Interviewer: Which surface does this antibody Fv cover on transport protein particle 20 kDa subunit from Schizosaccharomyces pombe?

The target is: MTAYAAIIGTKDNPVYELEMGPINEKLDRSLNSHLNQFIVHSSLDIVDQLQWTSNAFYMKTIDQFHEMYISAYVTPSNMRFMLLHQNQSADNIKLFFQELHELYIKTLMSPFYQPNQPIRSQAFDLKVRSIARRYL

The starting binder is: VH: QVQLVQSGAEVKKPGASVKVSCKGSGYTFTYAYMHWVRQAPGQRLEWIGEINLHDGNARYNQKFKGRVTLTVDISASTAYMELSSLRSEDTAVYYCARSNHVFRYFNIWGQGTLVTVSS VL: DVVMTQSPLSLPVTPGEPASISCRSSQSLLNSYGLNFLNWYLQKPGQSPQLLIYGALLRYSGVPDRFSGSGSGTDFTLKISRVEAEDVGVYYCMQSLQLPRTFGQGTKVEIK

Backbone model:
Amino acid sequence: MTAYAAIIGTKDNPVYELEMGPINEKLDRSLNSHLNQFIVHSSLDIVDQLQWTSNAFYMKTIDQFHEMYISAYVTPSNMRFMLLHQNQSADNIKLFFQELHELYIKTLMSPFYQPNQPIRSQAFDLKVRSIARRYL
Amino acid sequence: QVQLVQSGAEVKKPGASVKVSCKGSGYTFTYAYMHWVRQAPGQRLEWIGEINLHDGNARYNQKFKGRVTLTVDISASTAYMELSSLRSEDTAVYYCARSNHVFRYFNIWGQGTLVTVSS
Amino acid sequence: DVVMTQSPLSLPVTPGEPASISCRSSQSLLNSYGLNFLNWYLQKPGQSPQLLIYGALLRYSGVPDRFSGSGSGTDFTLKISRVEAEDVGVYYCMQSLQLPRTFGQGTKVEIK
């Protein structure tokens, strides 16, 4: 299973990244990482354009790359959750984003976490990986 | 299956205009770009321009500036290329091709439309 | 404009043998993320072009694994490990980084 998820802060900064499998197994790890980052960052322009024409927080498919699809979820505070996936069902993607959002909100409730900062918690990472395995 | 179907061949006189259509089927294509590329006999492929299928904004090869207009009718899933002030050197096969946002690779091509400009 | 130069322009091949096509750009095709905006197409006789390789290195869906791309920056190569009769046609490289998008001259591959 190949997926890449990112939580993008209000300053277009990555707060969290999850890579599950390489996009292309023939590329080294660094080039796969650069590809993931470029795909997500390029897609933010599309997300920002769609916000002008829609009040929807969930965007099932904003672009297609090879056999992969890019979905987005925009929170009320303008955090952008980005997912590169292998054409998962709309219901599963929506549930993934909803649970990721709930987990992110719990992180915001911690007095030791400053908003827009990287999330470095191993517990958070394990929970996101569990959510991804369930829905993706 | 996504397909691009272009309008039929055209014969035009110098100074006329031609409008070629490119209709997508199988999917709505609002998150992609449509490109127009021509190939004159014995020549390389030549990029004419691109149009963002979501917002209708177009960018052109400067070589064609002032003679080419790209438009899209999103509700009809159809892109158009209009080329005016035709010359004999505009005789070519004109292709539409869809690209993604990333890498801008042209993965779906129309069948081509022969435009012949002769007096 | 970014000039794309292919070599050779004509490539007669024997079936089962390898083939190699070079493409050189007048400017670097690397973006700020270190990704190359170079794509390879095959135009078979009487057909529209079809995508083979994108990002210099990545094989498009459904393209046989005998096709591979390599190179970075300004120098790129398309290789066919064992040429088959269905591989005949004109091969084009294209840069998609800069406006206008530009193609190489084409390399005509034919069975000798």

Designer: A largely hydrophobic helical face, plus neighbouring strands and loops. The structures and the direction of each binding change are computed, without confirmation by measurement. Numbering is sequential along each chain. Binder residues carry VH or VL, and all others are the target's. The parent is the best design so far.

Interviewer: How would VH H101->D + VH F103->I + VL L35->I change the interaction?

Designer: It is predicted to weaken greatly. In the parent, VH H101 hydrogen-bonds to S42 and D63, while VH F103 and VL L35 together cover L35, F38 and F65. Aspartate might repel D63, but the variant has no reliable structure to test that against.

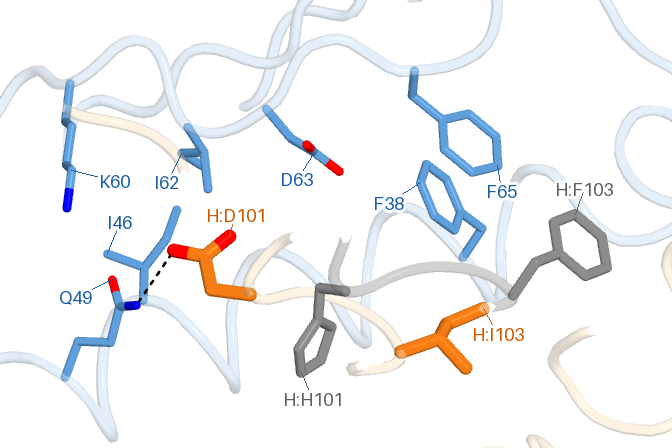
VH H101->D + VH F103->I near F38, I46, D63 and F65, with old side chains gray, new ones orange and target residues blue. In every panel, a dashed line is a polar contact in that particular model; only those that persist from model to model count as bonds in the text.

Interviewer: Is VH H101->W + VL Y54->M + VL L57->M a downgrade from the parent?

Designer: No, a lateral move in the predictions. Tryptophan keeps I46 but loses histidine's hydrogen bonds, and VL M54 touches H66 without tyrosine's bond. VL M57 settles against L27, so added packing may offset those losses.

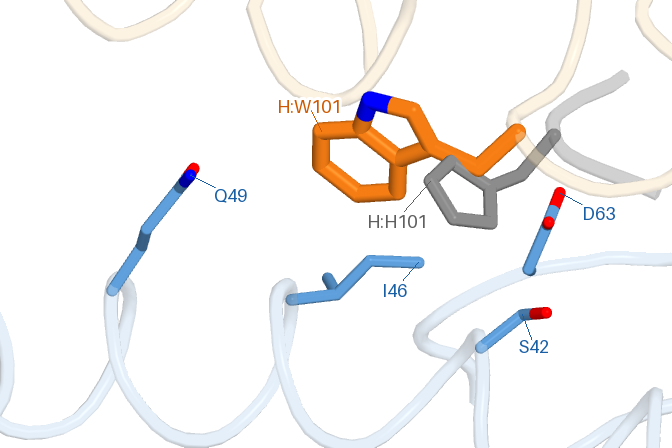
VH H101->W beside S42, I46, Q49 and D63.

Interviewer: Say whether VH Y31->G raises binding.

Designer: It doesn't; predicted binding is flat. Tyrosine rests on L50, T61 and I62, whereas glycine only grazes I62 and D63. A new salt bridge between VH R98 and D63 may compensate.

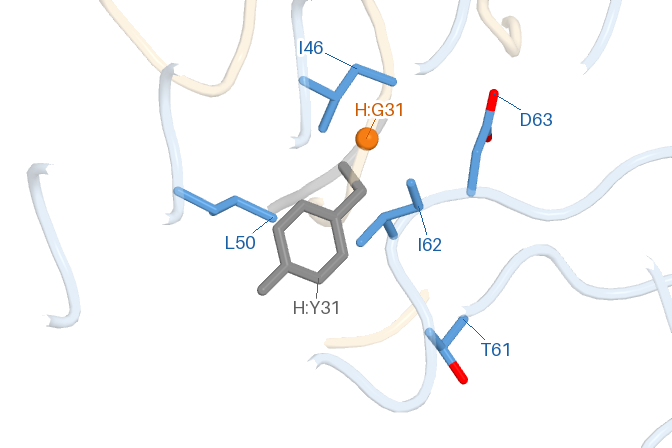
VH Y31->G near L50, T61, I62 and D63.

Interviewer: With VH F29->L + VH F103->G + VL L35->Y, should we expect improvement?

Designer: Yes, a large one is expected, and this becomes the parent. VL Y35 keeps L35 and F38 and adds F65, while VH G103 largely withdraws from that patch. VH L29 just brushes T61. Removing one ring plausibly makes room for the other, though no replacement is isolated.

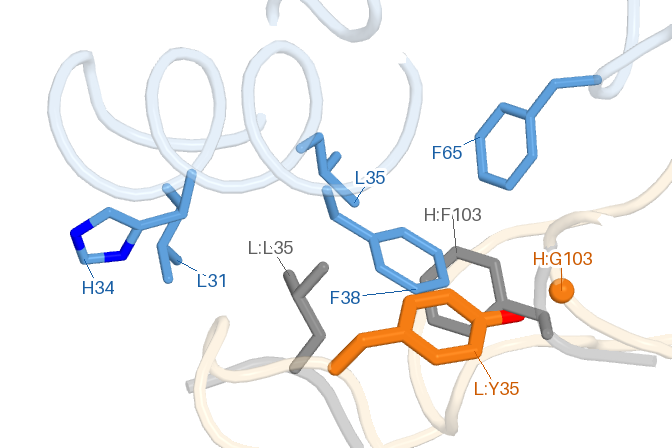
VL L35->Y + VH F103->G around L35, F38 and F65.

Interviewer: Does VH T30->S + VL Y33->L + VL S61->Y disrupt association?

Designer: Yes, modelled association weakens. VL L33 keeps F38 and H41 but loses tyrosine's reach to Q37, and VH S30 gives up a faint touch on T61. VL Y61 lies against E67, apparently too little compensation for reduced coverage of the helix.

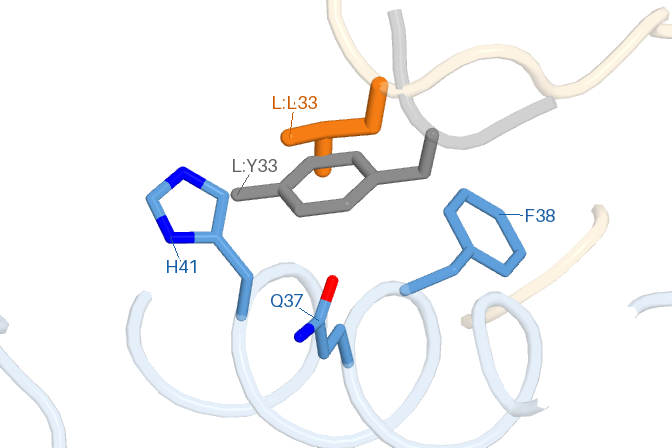
VL Y33->L beside Q37, F38 and H41.

Interviewer: VL R59->N: good idea or bad for binding?

Designer: Neither, really. Predicted binding holds steady. Asparagine removes a positive charge near K26 and skims H66. That suggests the repulsion costs little, perhaps because long, flexible side chains can move apart.

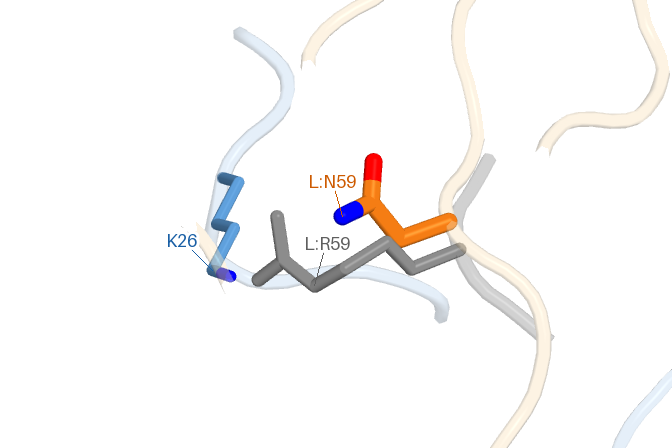
VL R59->N with K26.

Interviewer: How would VH D55->L + VH H101->T + VH G103->M change the interaction?

Designer: It would weaken, by prediction. VH L55 gains packing on Q49 and L50, and VH M103 on L27 and F38, but VH T101 loses the bond to the S42 backbone, and the binder shifts. Refilling the space at VH G103 may contribute.

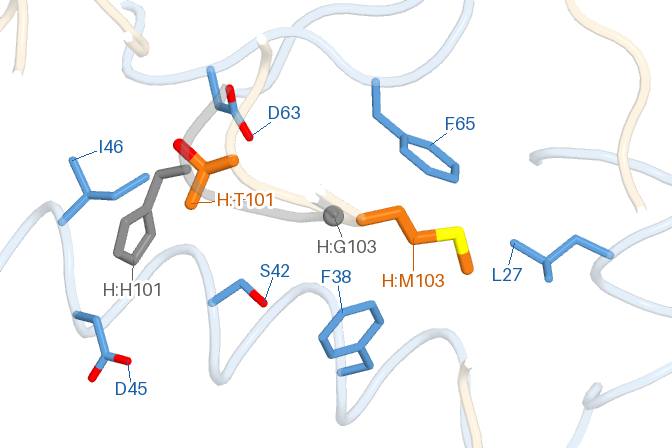
VH H101->T + VH G103->M among L27, F38, S42 and I46.

Interviewer: Should VL Y60->A count as a downgrade?

Designer: No, computed binding is essentially level. Neither residue holds a lasting target contact, so the ring seems dispensable. The parent stays.

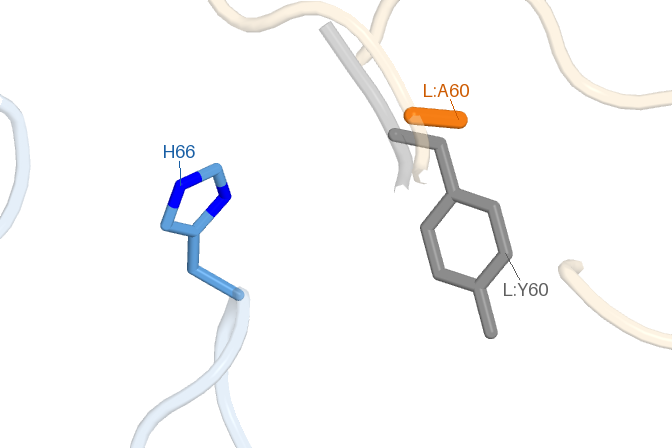
VL Y60->A with H66.

Interviewer: Say whether VH Y105->F + VL N31->G + VL L58->F raises binding.

Designer: It doesn't; it lowers predicted binding slightly. VH F105 keeps F65 but lacks the hydroxyl that bonds to the H66 backbone. VL G31 loses a light touch on F38, and VL F58 trades F65 for L27. The missing bond is one plausible cost.

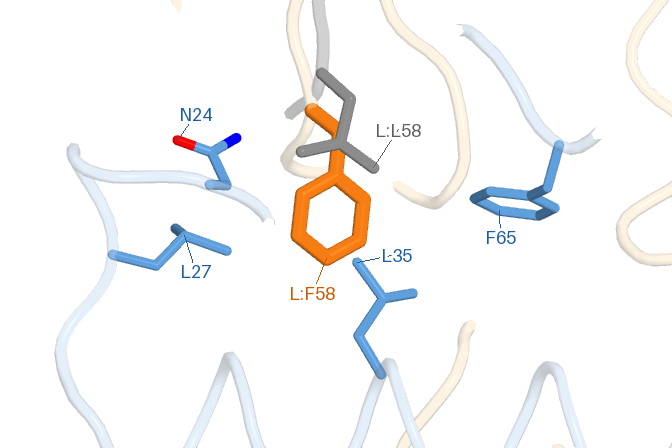
VL L58->F among N24, L27, L35 and F65.

Interviewer: If we introduce VH D55->N + VL S32->K + VL Y60->A, should the binder improve?

Designer: No, expect a decline. VH N55 loses a marginal contact with Q49, and VL A60 stays clear of the target. Unlike serine, VL K32 reaches D12 and D48, forming salt bridges, but the binder shifts and VH H101 loses its S42 bond. The rearrangement may cost more than the bridges return.

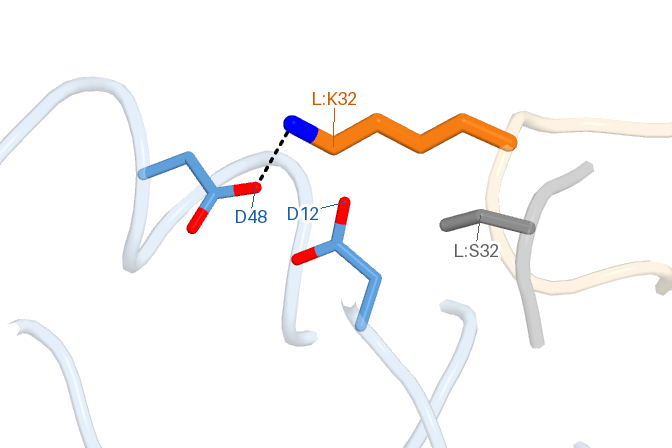
VL S32->K with D12 and D48, the old binder overlaid on the new pose.

Interviewer: Does VH Y27->L + VH H101->N + VH G103->V disrupt association?

Designer: Yes, it is predicted to suffer. VH L27, like the tyrosine, makes no lasting contact. VH N101 keeps I46 and D63 but loses the S42 bond. VH V103 touches F38 and F65 as faintly as glycine does, so its bulk seems to buy nothing.

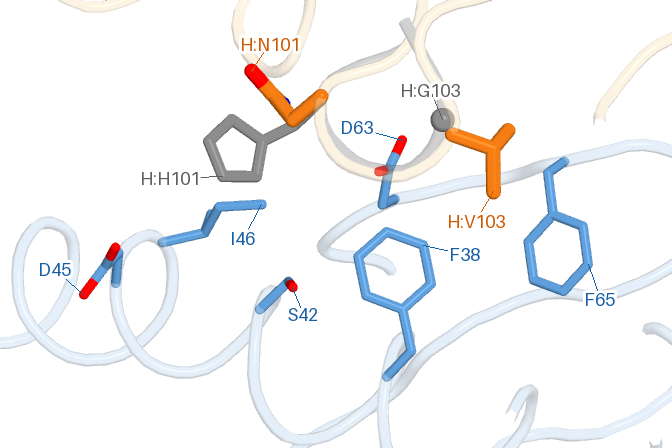
VH H101->N + VH G103->V near F38, S42, I46, D63 and F65.

Interviewer: VH D55->N + VL N31->Y + VL S32->K: good idea or bad?

Designer: Good idea; predicted affinity rises, making this the parent. VL Y31 lies against F38, which asparagine only grazes. VL K32 hydrogen-bonds to H41, and VH N55 remains marginal at Q49. Those two replacements also appear in the losing design with VL Y60->A, which points toward the new aromatic contact without isolating it.

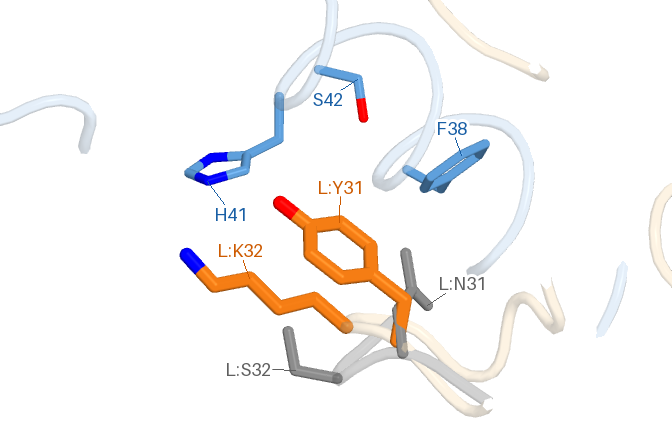
VL N31->Y + VL S32->K beside F38, H41 and S42.

Interviewer: How would VH Y31->G change the interaction in this parent?

Designer: It would strengthen it slightly in the model, and it is carried forward. Here tyrosine only brushes I62 and D63, while glycine forms a backbone-to-backbone hydrogen bond with I62. VH L29 and VH T30 gain packing, although VL K32 loses its H41 bond. Glycine probably lets the loop settle closer. The same replacement is neutral in the starting binder, so context matters.

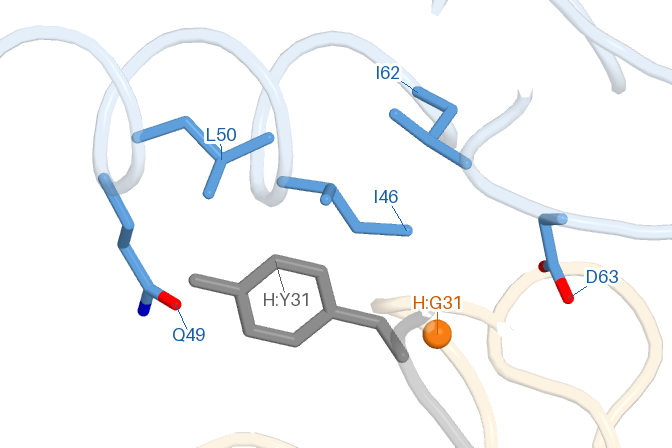
VH Y31->G near I46, L50, I62 and D63.

Interviewer: Is VH H101->N + VH Y105->H + VL F37->W a downgrade?

Designer: Yes, a large predicted downgrade. VH N101 retains the S42 and D63 bonds but loses the parent's bond to D45. VH H105 gives up both F65 and H66. VL W37 still meets F38, so the contacts don't reveal what its extra bulk costs.

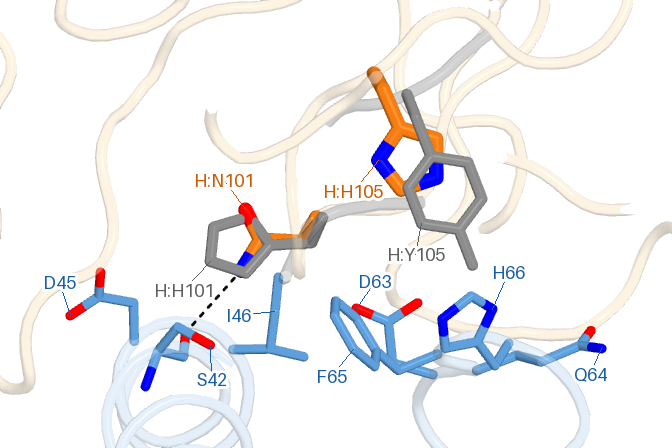
VH H101->N + VH Y105->H near S42, D45, D63, F65 and H66.

Interviewer: Which design ranks best overall?

Designer: The one with VH F29->L + VH Y31->G + VH D55->N + VH F103->G + VL N31->Y + VL S32->K + VL L35->Y. It is predicted to bind far better than the start, with a confidently modelled interface.

Its sequence is: VH: QVQLVQSGAEVKKPGASVKVSCKGSGYTLTGAYMHWVRQAPGQRLEWIGEINLHNGNARYNQKFKGRVTLTVDISASTAYMELSSLRSEDTAVYYCARSNHVGRYFNIWGQGTLVTVSS VL: DVVMTQSPLSLPVTPGEPASISCRSSQSLLYKYGYNFLNWYLQKPGQSPQLLIYGALLRYSGVPDRFSGSGSGTDFTLKISRVEAEDVGVYYCMQSLQLPRTFGQGTKVEIK

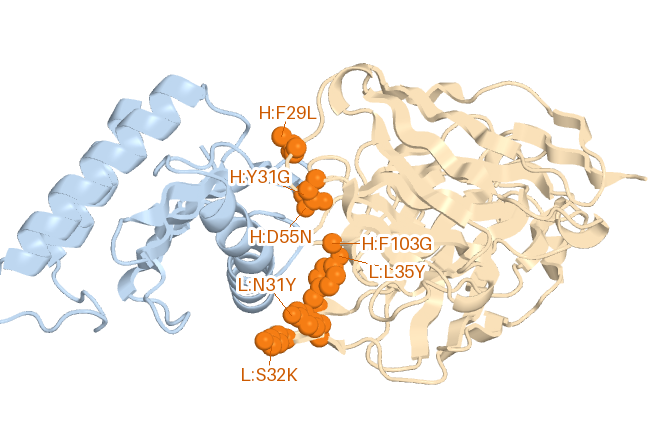
The whole final complex, target pale blue and binder pale orange, with side chains that differ from the start as orange spheres.

Interviewer: What does this target want from a binder?

Designer: The predictions favor aromatic rings around F38, supplied by VL Y31, VL Y33, VL Y35 and VL F37. VH V102 and VL L58 add hydrophobic cover, and VH G103 appears to leave useful room. Along the strand, they favor close packing by VH L29 and VH T30, with a minimal residue, VH G31, bonding to the I62 backbone. The best design also pairs packing with hydrogen bonds: VH H101 to S42, D45 and D63, and VH Y105 and VL Y54 to H66.

They lean against enlarging VH G103, shortening VL Y33, or replacing VH Y105 or VH H101, although that evidence comes from combined replacements, and one design tolerates VH W101. New salt bridges or hydrophobic contacts do not pay off in the designs where the whole binder shifts.